# Fitting a minibinder to lumazine synthase

A binder for this site on bacterial 6,7-dimethyl-8-ribityllumazine synthase has to cover exposed aromatic and aliphatic side chains that lie among charged residues and polar backbone groups. Burying the greasy parts is favorable, but taking water away from their polar neighbors has a cost unless the binder offers something in return.

The target sequence: MRVIEGELDAKGLRFGVVVSRFNGFITEPLMVAAVDTLLRHGAASDDIVVVRVPGAWEIPQAAARLCERPDIDAVIALGCLMRGDTIHFDLIAGEVTKGLGALSRGRVPVAFGVLTTDGLEQSIHRAGAKHGNKGGEAAMAAIEQARVCAALRRGGEGAAATTTGGARPRGKRR

The starting binder, a helical protein of 70 residues: GLSRAELARIYVEAQREAYEERGIGELFDPDRLAESFAQAAEYIRSFEDLVEYMTAFGFDAERVRRVRDR

The two are predicted to dock like this:
Amino acid sequence: MRVIEGELDAKGLRFGVVVSRFNGFITEPLMVAAVDTLLRHGAASDDIVVVRVPGAWEIPQAAARLCERPDIDAVIALGCLMRGDTIHFDLIAGEVTKGLGALSRGRVPVAFGVLTTDGLEQSIHRAGAKHGNKGGEAAMAAIEQARVCAALRRGGEGAAATTTGGARPRGKRR
Amino acid sequence: GLSRAELARIYVEAQREAYEERGIGELFDPDRLAESFAQAAEYIRSFEDLVEYMTAFGFDAERVRRVRDR
């Protein structure tokens, strides 16, 4: 039996972080925790791109563009939708969830850090759990899944991660 | 108690220090943080509420208190 697991080591990985501006009281702490988590696990500041978008509706659009970049190893989507914010809550929440889900099965993993809640108090409770901010949890998942995906590609093709081909491009090195 | 403006100042300044300590100072935007804080005005009405909020997201309560005392 062979077990494949991703190490929580972000060294050499490049990340796209999409964060919505709407409900910034929740999404700013999510973004801070996500970026802090990446840095604490070895990511270089220059290897993290933060993309601010107006609201949750725009998250899949920006995530898709990031997923198309050959120099991105994982994308982290951060947002917050509260039921009272719009009569379109269910439409937007559904589109965001389905769009990110579809992207996550493509070339690079997309970690889901978009909260959908009934209000601000619930958002704080769900986002700020004692042992982890939801943004930090999404960043941890992004690191692990980037490593799992790379290991699965190596196992299927025999390519080593250290040979650098298409798995580890950097923007400036292209 | 503290006014809304005083709570907002404490929030933004404590965030600035946290951003700098974490090496993410280039992401610090005081106007965006102040606007974000205004969105929570009905929820955060006291310094104790502010501390509870910030610590729920893993921020250092001691930093928040230190900034208040300036």

Every structure here is predicted, and every verdict on binding is inferred from those predictions, with nothing measured. Each design alters the best one so far, called the incumbent. Residues belong to the binder unless marked as the target's.

At the start, helix 1 and the following loop lie against target M31, V32 and V35. Helix 2 crosses target G24 and F25, and helix 3 reaches target P29 and I124.

## Helix 2 and the loop before it

The first design makes the change Q39E. In helix 2, Q39 rests against target N23 and hydrogen-bonds to the backbone of target G24 and F25. By the model, the result is more likely to bind, and it becomes the incumbent. E39 keeps those contacts, while Y11 reaches target F25 and the L27 backbone bonds to target R52. A carboxylate may be a better partner than a neutral amide for backbone NH groups at the start of a target helix.

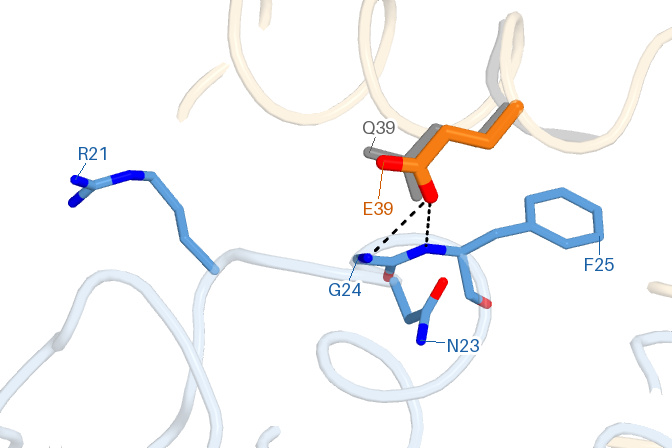
Q39E beside target R21, N23, G24 and F25, with the old side chain gray, the new one orange and target residues blue. Dashes in these pictures mark polar contacts in a single prediction; a bond that most other predictions lack is treated as absent in the text.

I24E+L27V alters the loop, where I24 touches target V32 and L27 lies against target M31, V35 and V50. The model finds this design far less likely to bind, and it is dropped. It cannot be placed reliably on the target, so its contacts are unknown. A charge beside a nonpolar patch could be costly, as could valine's shorter reach, but the two effects cannot be separated.

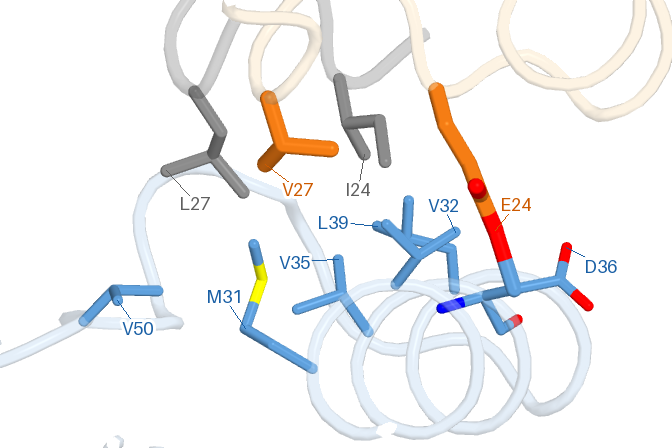
I24E+L27V with target M31, V32, V35 and V50.

S36K replaces a helix 2 serine that sits against target G24 and F25. Binding becomes far less likely in the model, so serine stays. The lysine still touches target G24 and adds a hydrogen bond to the backbone of target R21, while R22 ends up near the like charge of target R40. A long side chain probably fits poorly where the helices come so close.

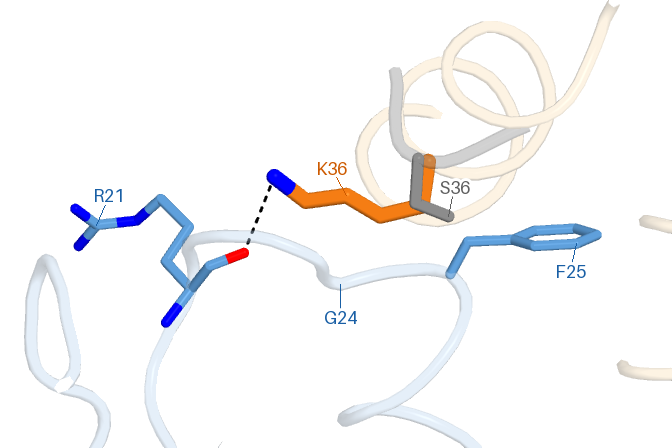
S36K with target R21, G24 and F25.

## The surface around target F25

In helix 3, F57L swaps out a ring that contacts target I26, P29, I124, A127 and G128. This design is more likely to bind, by the model, and takes over as incumbent. Leucine keeps target P29, I124 and A127, gives up the others and picks up target F25. Elsewhere, Y19 meets target M31 and E39 bonds to the backbone of target N23. The smaller hydrophobic group may let the binder settle more comfortably.

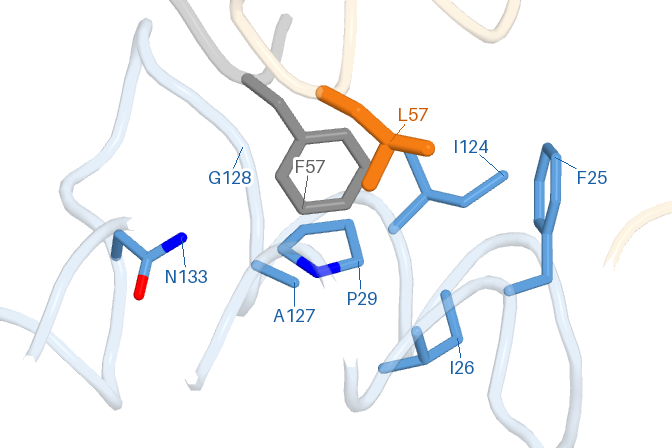
F57L among target F25, I26, P29, I124, A127 and G128.

A40G removes the methyl group that A40, in helix 2, sets against target F25. The model rates it less likely to bind, and the incumbent stands. Glycine only grazes target F25 and L120, and L57 also loses target F25. Lost nonpolar contact and glycine's weak preference for helices are both plausible causes.

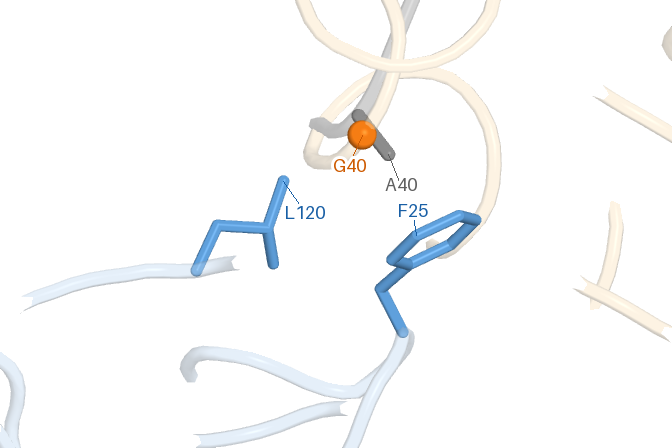
A40G with target F25 and L120.

## The loop and helix 3

I24L+D49N changes the loop residue on target V32 along with a helix 3 aspartate that has no lasting contact with the target. The pair is predicted to be more likely to bind, and both changes carry forward. L24 still touches target V32, and N49 finds no regular partner there, so the contacts do not explain the gain.

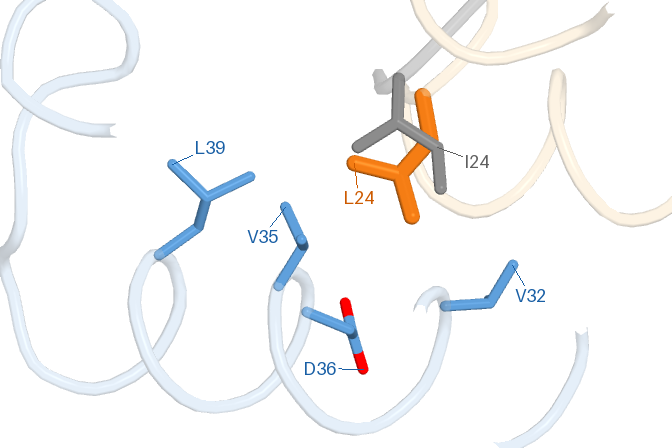
I24L with target V32, V35, D36 and L39.

A40G+A56L replaces the alanine on target F25 and a helix 3 alanine that just brushes target I124, G128 and A129. By the model, this design is less likely to bind, and it is set aside. The L56 backbone bonds to the backbone of target A129, but G40 hardly reaches target F25, and L57 again loses that ring. The resemblance to A40G alone suggests that glycine is the problem and L56 does not make up for it.

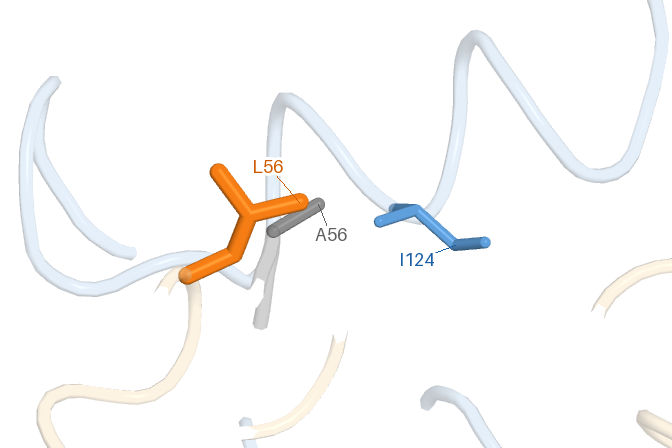
A56L beside target I124.

## Along helix 2

S36L puts leucine in place of the serine lying against target G24. The model judges it far less likely to bind, and serine remains. Leucine touches target G24, F25 and E28, and R32 gains a salt bridge to target E28. However, L27 loses both target V50 and its backbone bond to target R52. Together with S36K, this suggests that bulk here shifts the binder out of its preferred fit, even while it adds local contacts.

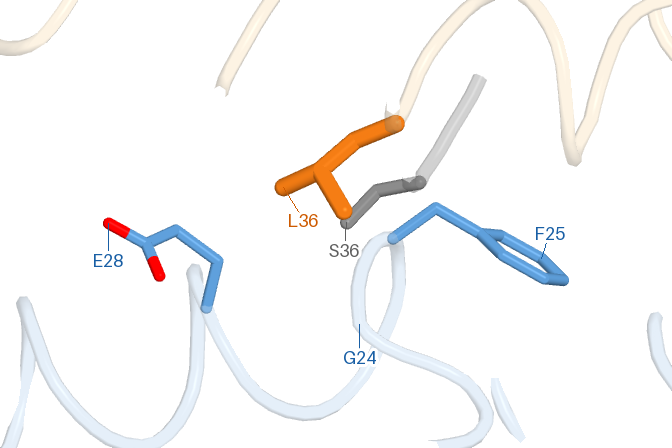
S36L with target G24, F25 and E28.

E35R reverses the charge of a residue that only skims target R21. The predicted likelihood of binding is about the same, and the incumbent is retained. R35 makes no persistent contact with the target, so this position probably contributes little.

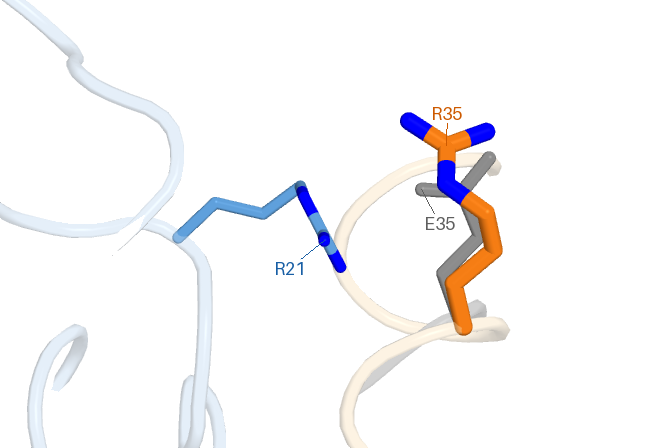
E35R near target R21.

L24A+A40K shortens the loop residue on target V32 and lengthens the helix 2 residue on target F25. The combination is more likely to bind, by the model, and becomes the incumbent. A24 still touches target V32, while K40 lies along target F25, M82 and L120 and hydrogen-bonds to target N23. L27 lets go of target V35, and E39 of the target G24 backbone. Lysine's hydrocarbon stem and polar tip seem suited to this mixed surface, although neither change is tested alone.

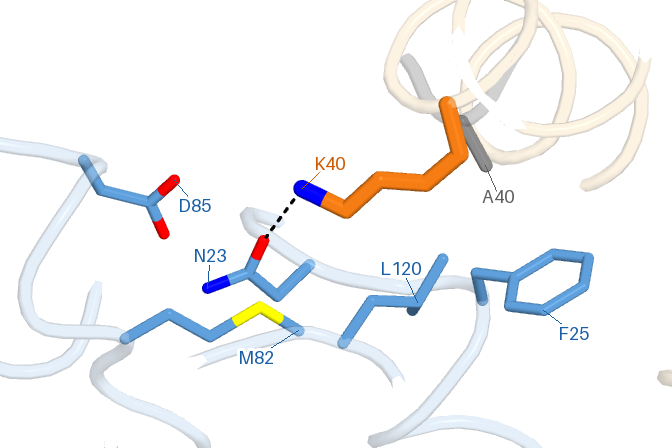
A40K with target N23, F25, M82, D85 and L120.

E26K+S36G changes a loop glutamate in glancing contact with target S45 and the serine on target G24. The model sees essentially no difference in the chance of binding, so neither change is kept. K26 has no stable target partner, G36 only brushes target G24 and F25, and E35 now meets target R21. Tolerance of glycine fits the idea that position 36 mainly needs to be small.

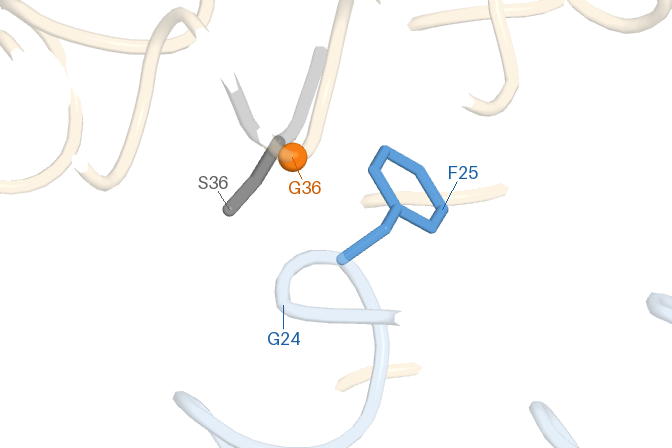
S36G with target G24 and F25.

## Contacts along the target helix from G24 to D36

R22Y+I44L replaces a helix 1 arginine lying on target V32 and D36, and an isoleucine in the loop after helix 2 that touches target F25. This design is far less likely to bind in the model and is discarded. Both new residues keep their predecessors' partners, but E39 loses its bond to the target N23 backbone and L57 loses target A127. A difference in shape at either site may be disturbing the fit farther away.

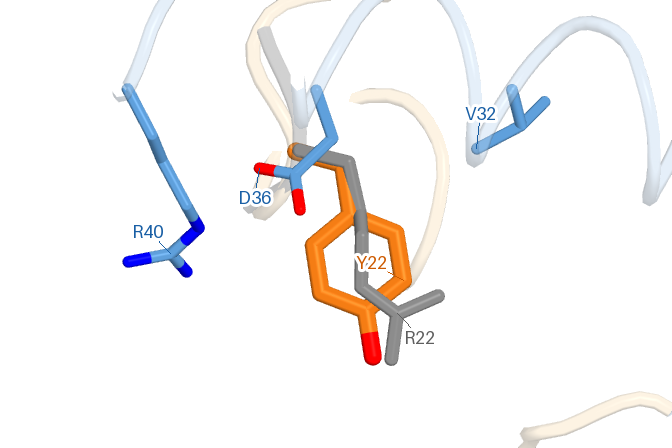
R22Y with target V32, D36 and R40.

L33I moves the branch point of a helix 2 side chain that rests on target E28. Binding is predicted to be less likely, so leucine stays. I33 still meets target E28 and Y19 gains target M31, but K40 loses target M82. Branching next to the backbone may suit this helix less well.

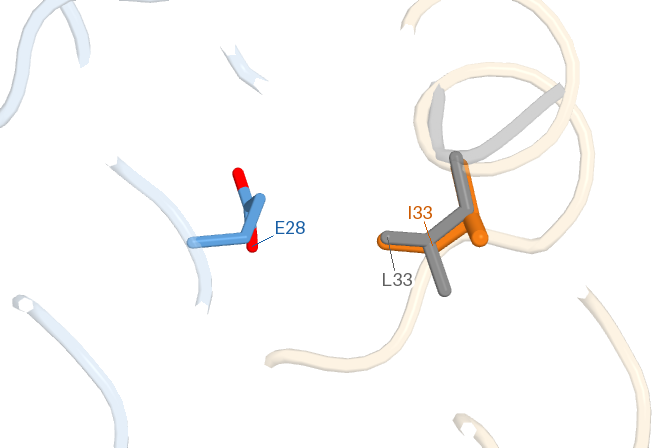
L33I beside target E28.

E39A+A56S changes the glutamate that touches target F22 and bonds to the target N23 backbone, plus the alanine at the fringe of target I124, G128 and A129. The model makes this pair less likely to bind, and the incumbent holds. A39 has no consistent target contact, and S56 remains marginal. K40 loses target M82, while Y53 loses target F25 and a hydrogen bond to target E121. Removing the glutamate's bond is the likelier cause, though serine may contribute.

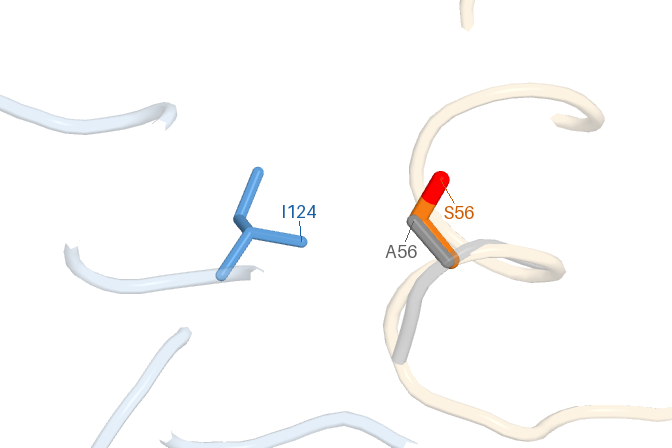
A56S beside target I124.

R22Q takes the charge off the residue lying against target V32 and D36. By the model, the design is about as likely to bind as the incumbent, which keeps its place. Glutamine touches the same residues, suggesting that a positive charge is not essential here, even beside an aspartate.

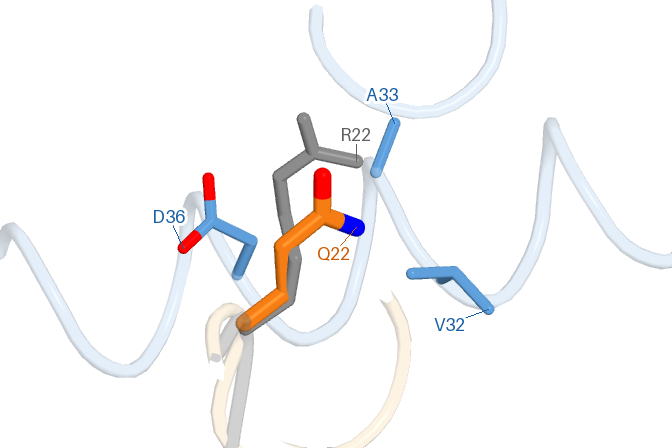
R22Q with target V32, A33 and D36.

## The whole interface

The best design is the incumbent established by L24A+A40K. It differs from the starting binder by I24A+Q39E+A40K+D49N+F57L and, by the model, is far more likely to bind, with a confidently predicted interface.

Its sequence: GLSRAELARIYVEAQREAYEERGAGELFDPDRLAESFAEKAEYIRSFENLVEYMTALGFDAERVRRVRDR

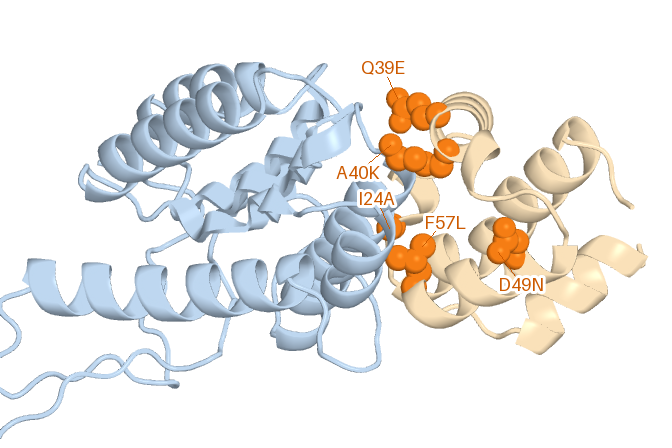
The final complex, with the target pale blue, the binder pale orange and side chains that differ from the start as orange spheres.

The predictions favor a binder that surrounds target F25 with hydrocarbon, supplied here by Y11, I44, Y53, L57 and the stem of K40. Leucine is preferred to phenylalanine at 57 and to isoleucine at 33. Beside this cluster, the favored polar groups are a glutamate at 39 for the target backbone and, with less direct evidence, a lysine at 40 reaching target N23. The patch around target M31, V32 and V50 appears to suit nonpolar loop residues, with leucine at 27 and some freedom of size at 24.

Charge seems to matter little at 22 and 35, whereas position 36 does best when it stays small. The predictions argue against bulk at 36 and glycine at 40. On the evidence of paired changes only, they also discourage trimming E39 to alanine, combining tyrosine at 22 with leucine at 44, and putting a charge at 24 while shortening L27.